# Side-chain swaps in a nanobody against a UPF0235 protein

The target is the UPF0235 protein SAMN06264365_102498, from Actinomycetota.

Target sequence: MARREVPSGVSVPVRVRPGAGRTRVGGRYAGPRGPALIVAVGAPAVDGKATEAVRRALADALGVRPAEVALRIGATSRDKVFTVDAPAADLEPILARLLGA

Starting nanobody sequence: QVQLQESGGGLVQPGGSLRLSCAASGFTLSDYSMSWVRQAPGEGREWVSWISKDGSKTYYADSVKGRFTIARDNVKNTLYLLMDSLKSDDTAVYYCARLSLYKDSSGWYWLFPVWGQGTQVTVSS

Structure prediction before any mutation:
């Protein structure tokens, strides 16, 4: 499977808002790696609980399985980058909608 | 310098029509998908519409389906929003936006949004 060694997938910078009253994906935040998608989750920012909640919320908002979303950067930071293993062309309109919220 | 500049807004009666324009400078519009986003007074932003690079795919928010048409003229480097059957709820500042993905030299896609300055649309009797 040689062609799977080429990087693929979409890097999505995320600003995490833990301890929210409800889960919400949408809006943009001026982050350290450029504009980031805001993800609010109820989980506290401890022991990776917020990261897992964000990963699942992002997967649901993008219409992909959680297995297709992985943390790339920011394990201990509210400024995270996730990779999404799906065609960029399929994700682009969804991301545009979420960033415009 | 990369810029987006909207025009064509104004005051219109309910049921009326407007055509918004968005002139792009500093980049080639045909390399990117494009969106319209609006923000009503005291409200959050609402994504309105999206069009692919070549114009073959379009998507609309449910609130505007059947009334608004997104279009692009890649020769003129201009994006349009044709708004028909306008309602008071359509009153907002309208922004065009480049909300498309950028592919870096390592092959990873990144978000790199560019926003316009906005044009006011007011629907009032």
């Amino acid at each position: 499977m040689a062609r799977r060694e080429v990087p693929s997938g979409v890097s999505v910078p995320v600003r995490v808002r833990p301890g929210a009253g409800r889960t919400r994906v949408g809006g943009r935040y001026a982050g350290p790696r450029g504009p980031a998608l805001i993800v609010a989750v109820g989980a506290p920012a401890v022991d990776g609980k917020a990261t897992e909640a964000v990963r699942r919320a992002l997967a649901d908002a993008l219409g992909v399985r959680p297995a297709e979303v992985a943390l790339r950067i920011g394990a201990t930071s509210r400024d995270k980058v996730f990779t999404v293993d799906a065609p960029a062309a399929d994700l682009e309109p969804i991301l545009a909608r979420l960033l415009g919220a | 310098q990369v810029q987006l500049q909207e025009s064509g807004g104004g005051l219109v009666q309910p049921g009326g029509s407007l055509r918004l324009s968005c002139a792009a400078s500093g980049f080639t519009l045909s390399d990117y998908s494009m969106s319209w986003v609006r923000q009503a007074p005291g409200e959050g932003r609402e994504w309105v519409s999206w069009i692919s690079k070549d114009g073959s795919k379009t998507y609309y928010a449910d609130s505007v389906k059947g009334r608004f048409t997104i279009a692009r003229d890649n020769v003129k480097n201009t994006l349009y929003l044709l708004m028909d059957s306008l309602k008071s709820d359509d009153t907002a500042v309208y922004y065009c936006a480049r909300l498309s993905l950028y592919k870096d030299s390592s092959g990873w896609y990144w978000l790199f949004p560019v926003w316009g300055q906005g044009t006011q649309v007011t629907v009032s009797s």

Every structure here comes from a model, and every effect on binding is predicted from those structures rather than measured.

1. We begin with W50K, in the nanobody's CDR2, where the tryptophan rests against target P93. The swap is predicted to be damaging, so the starting design remains the current lead. The variant finds no reliable placement on the target, probably because a flexible, charged lysine cannot replace a flat ring lying against proline.

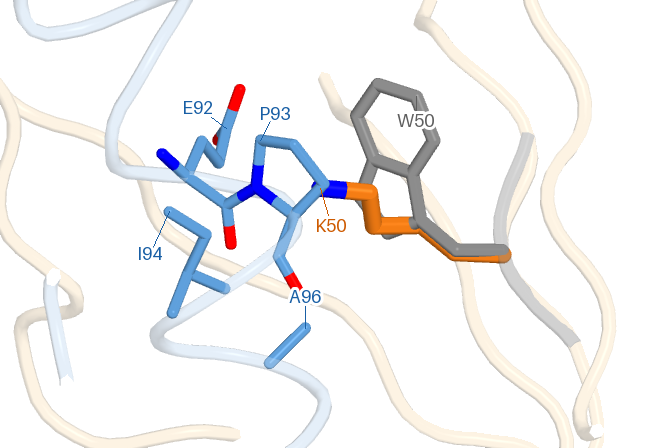
W50K laid onto the earlier design's pose near target E92, P93 and A96, with the old side chain gray, the new one orange and target residues blue. Here and below, any dashes link polar atoms that lie close in one sampled model; the text goes by what most predictions agree on, which may be fewer bonds.

2. Next is Y109L in CDR3. This tyrosine touches target V10 and A88, and its backbone hydrogen-bonds to that of target S11. The swap is predicted to be harmless but brings no gain, and we keep tyrosine. Leucine gives up the side-chain contacts while preserving the backbone bond, which suggests that the ring's packing is dispensable here.

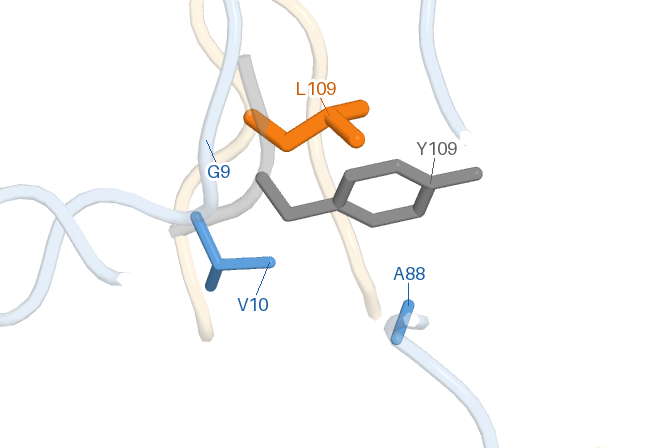
Y109L beside target G9, V10 and A88.

3. In CDR1, S33F replaces a serine that hydrogen-bonds to target E92. Predicted affinity is lower, and the current lead stands. No convincing complex emerges. Phenylalanine has no hydroxyl to offer the glutamate, and its ring may also be too large for the space.

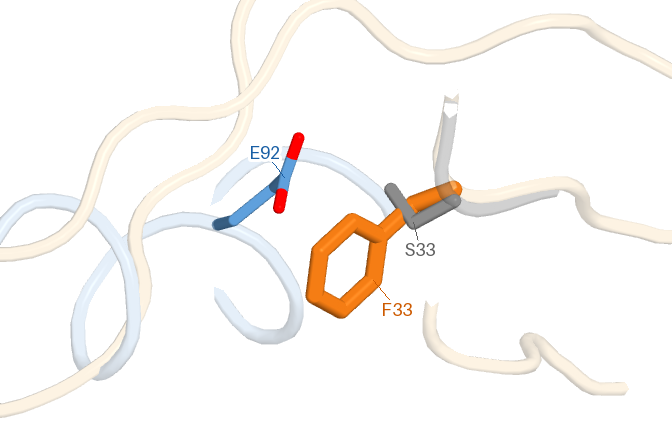
S33F laid onto the earlier design's pose, with target E92.

4. L99K changes a CDR3 leucine that sits against A96 on a target helix. The result is a predicted loss, so leucine stays. The model cannot place this variant with any certainty. A likely reason is that alanine offers a small nonpolar surface, with nothing to compensate for burying a charge.

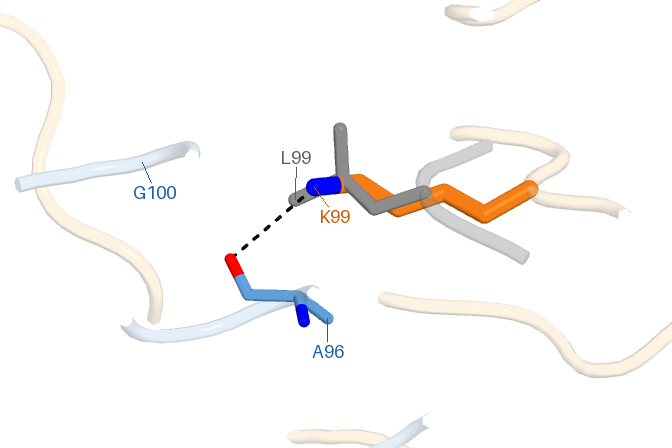
L99K with target A96 and G100.

5. S106Y alters a CDR3 serine that has no consistent contact with the target. It gives a predicted gain and becomes the current lead. The tyrosine only grazes target R72. Elsewhere, binder S35 gains a hydrogen bond to the backbone of target A101, and binder V37 and W47 meet target A101 and A96 respectively, while binder L101 lets go of target V10 and E92. The benefit may lie in this resettling more than in the ring's own contact.

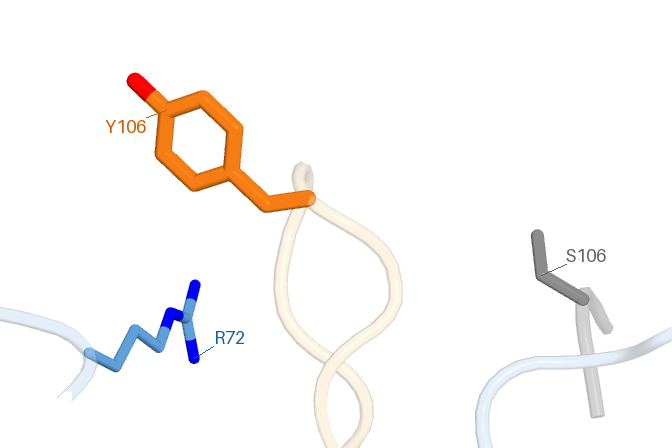
S106Y near target R72, with the old binder laid onto the new pose.

6. With Y106 carried forward, we turn to W110Y. In the starting model, this CDR3 tryptophan covers S11, P13 and V81 on the target's strands. Predicted affinity is much lower, and we retain tryptophan. The variant has no dependable binding geometry. Tyrosine is also aromatic, so the position seems to need the size or shape of tryptophan's double ring.

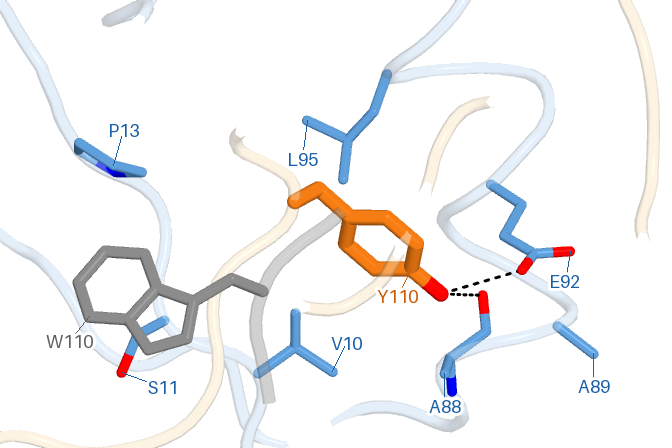
W110Y among target S11, P13, A88, E92 and L95.

7. Y109D returns to the CDR3 tyrosine whose backbone pairs with target S11 in the current lead. This swap is predicted to be harmful and is set aside. The backbone bond survives, binder F112 picks up target P35, and binder L99 loses touch with target E92. These contacts do not clearly explain the loss. Since leucine is tolerated in the starting design, the cost may come from putting a charge at a position that prefers hydrophobic character.

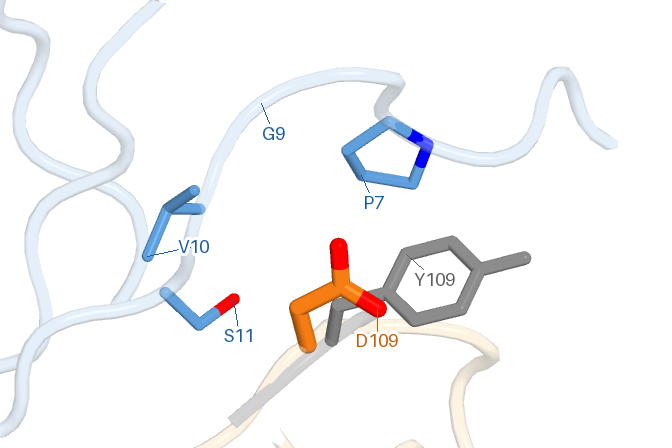
Y109D with target P7, G9, V10 and S11.

8. Now consider S35L, at the CDR1 serine that hydrogen-bonds to the backbone of target A101. We see a large predicted loss, and the current lead is unchanged. The model settles on no clear arrangement of the two proteins. Leucine cannot make the side-chain bond and, perhaps more importantly, adds bulk where the end of the target chain comes close.

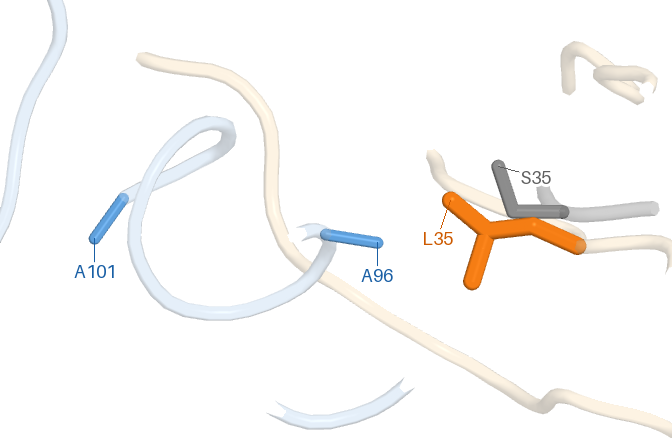
S35L next to target A96 and A101.

9. S100Y puts a tyrosine in place of a CDR3 serine that only brushes target E92. The swap is predicted to be severely damaging, so serine remains. There is no trustworthy complex to inspect. A light contact need not mean spare room, and the ring may crowd the target helix or disturb the shape of CDR3.

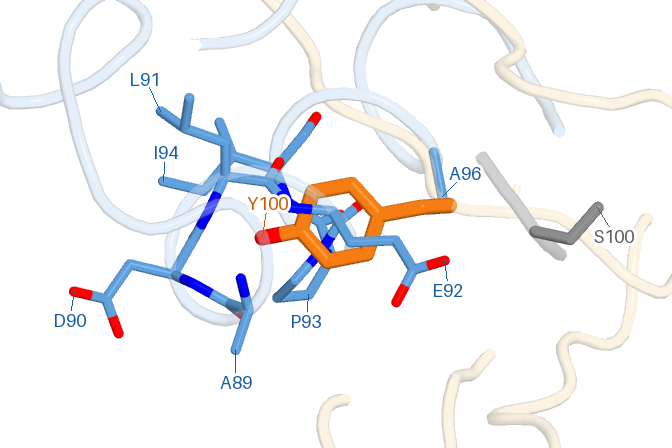
S100Y laid onto the earlier design's pose, near target A89, E92, P93 and A96.

10. S33T adds a methyl group to the CDR1 serine bonded to target E92. Predicted affinity is far lower, and the swap is dropped. How this variant would sit on the target is unresolved. Threonine keeps a hydroxyl, so that group alone is evidently insufficient. Taken together with phenylalanine, it points to a tight site where even a small branch may spoil the bonding geometry.

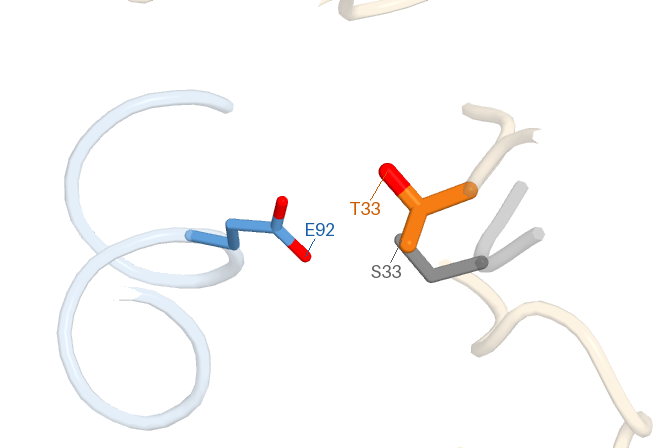
S33T beside target E92.

11. In W108Y, the outgoing CDR3 tryptophan lies against target R72 and T83. The swap is predicted to be advantageous, and it joins Y106 in the current lead. Tyrosine keeps the contact with target T83 and loses the one with R72, while neighboring binder Y109 regains target A88. A smaller ring may let this part of the loop sit more comfortably.

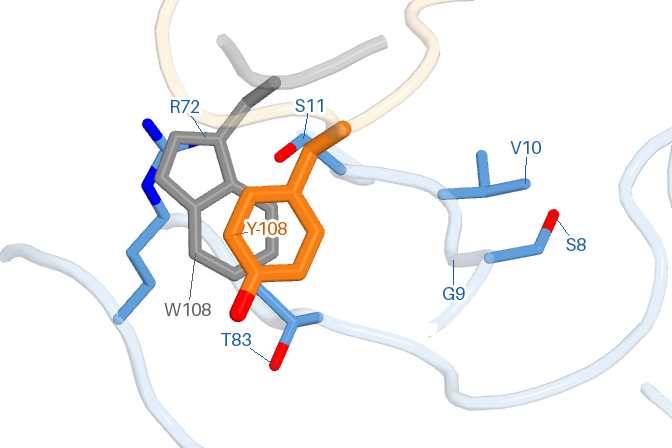
W108Y with target G9, S11, R72 and T83.

12. P113W replaces a proline late in CDR3 that now touches target A101. It brings a large predicted loss and is not carried forward. The tryptophan reaches target A96 and L99. Meanwhile, binder S35, V37 and L99 all lose their contacts with target A101, and V37 moves onto target G100. The bulky ring may be wedging into an already occupied part of the interface, so new contacts need not mean a better fit.

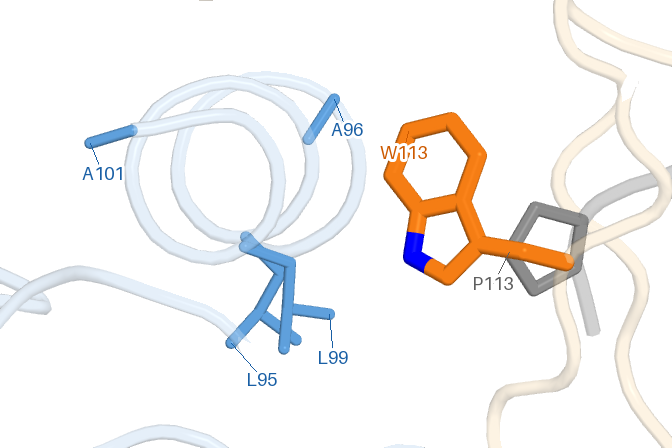
P113W among target L95, A96, L99 and A101.

13. L99T shortens the CDR3 leucine, which in the current lead contacts target E92, A96 and A101. The swap is predicted to be very harmful, and we keep leucine. No well-defined complex is obtained. Threonine is smaller and more polar, and lysine also fares poorly here, so the position probably needs a substantial nonpolar side chain against the helix.

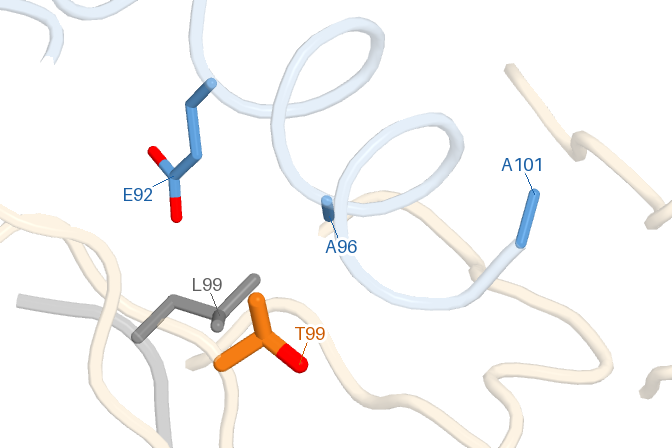
L99T with target E92, A96 and A101.

14. P113D puts an aspartate in place of the CDR3 proline that rests on target A101. Predicted affinity is higher, making this variant, with Y106 and Y108, the current lead. The aspartate has no lasting target contact, but the nanobody shifts. Binder W50 gains target E92 and A96, binder V37 moves to target G100, and binder S35, V37 and L99 release target A101. Tryptophan at this position sheds the same A101 contacts, so their loss cannot by itself explain either outcome. More plausibly, a small polar residue frees the loop from proline's constraint without pushing into the helix.

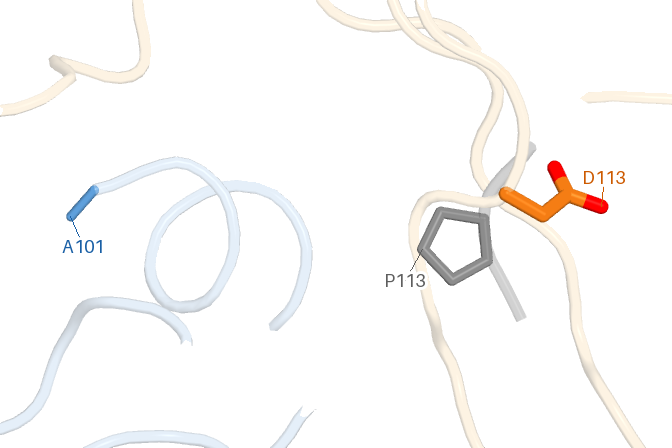
P113D near target A101.

15. With S33H, a histidine takes the place of the CDR1 serine that hydrogen-bonds to target E92. The predicted loss is large, and the current lead holds. The variant's position on the target is uncertain. Histidine can donate a hydrogen bond in principle, but like phenylalanine and threonine it is larger than serine, which makes limited space the simplest shared explanation.

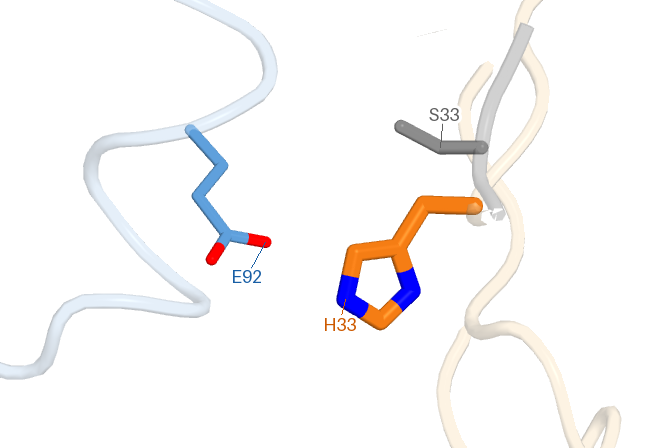
S33H beside target E92.

16. F112Y adds a hydroxyl to a CDR3 phenylalanine nestled against target A96, L99 and G100. The swap is predicted to be helpful, and we keep it. The ring preserves that packing and gains a hydrogen bond to the backbone of target A96. The likely advantage is a new polar interaction that costs none of the existing fit.

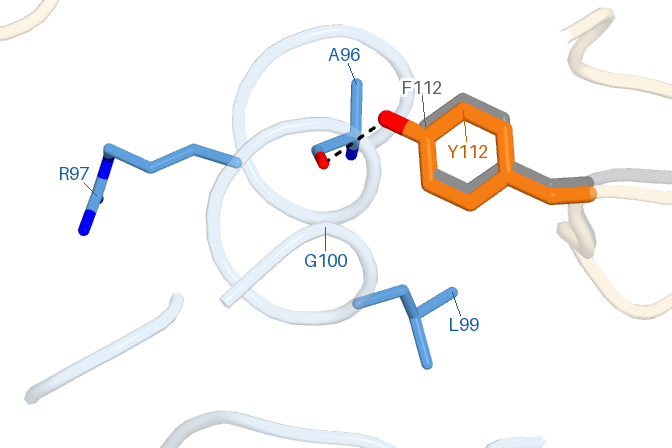
F112Y with target A96, R97, L99 and G100.

The best design of the series is S106Y/W108Y/F112Y/P113D. Its predicted affinity is much higher than that of the start, and its interface is modelled with confidence.

Final nanobody sequence: QVQLQESGGGLVQPGGSLRLSCAASGFTLSDYSMSWVRQAPGEGREWVSWISKDGSKTYYADSVKGRFTIARDNVKNTLYLLMDSLKSDDTAVYYCARLSLYKDSYGYYWLYDVWGQGTQVTVSS

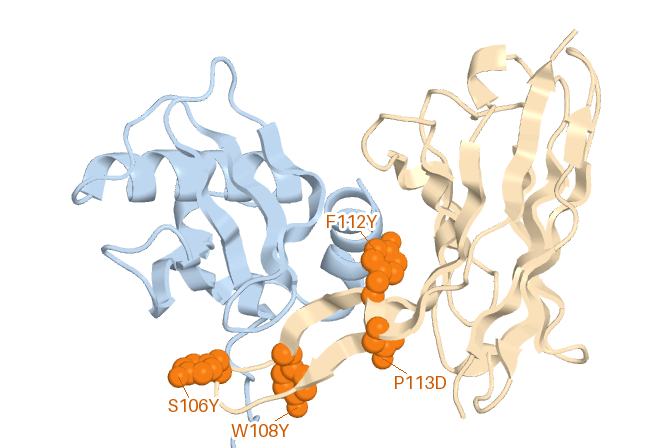
The whole final complex, with the target pale blue, the binder pale orange and the side chains that differ from the start as orange spheres.

So what does this target want from a binder? The predictions favor aromatic and nonpolar cover along the target helix from E92 to G100. In the final model, binder W50 lies over target E92, P93 and A96, with binder Y59 and L99 alongside. Framework residues V37 and W47 meet the helix end at target G100, though no swap tests them. At binder position 112, tyrosine is favored, packing on the helix while bonding to its backbone. Among these large groups, binder position 33 needs a small serine to bond with target E92.

Along the target strand at S11 and P13, the predictions favor an aromatic CDR3 with backbone hydrogen bonds: tyrosine at binder positions 106 and 108, a hydrophobic residue at 109, and tryptophan at 110. The exact partners deserve caution, because the loop sits differently in the starting and final models. In the final one, binder Y106 touches target I73, binder Y108 makes the backbone pairing with target S11, and binder Y109 covers target S11 and P13. Binder W110 now lies against target A88, E92 and L95. Further along the loop, position 113 does best with an aspartate that stays clear of the target.

The predictions argue against enlarging binder serines 33, 35 or 100, shrinking binder W110, or placing a bulky ring at position 113. They also disfavor lysine at binder positions 50 and 99, threonine at 99, and aspartate at 109, all places where a hydrophobic side chain appears to suit this target better.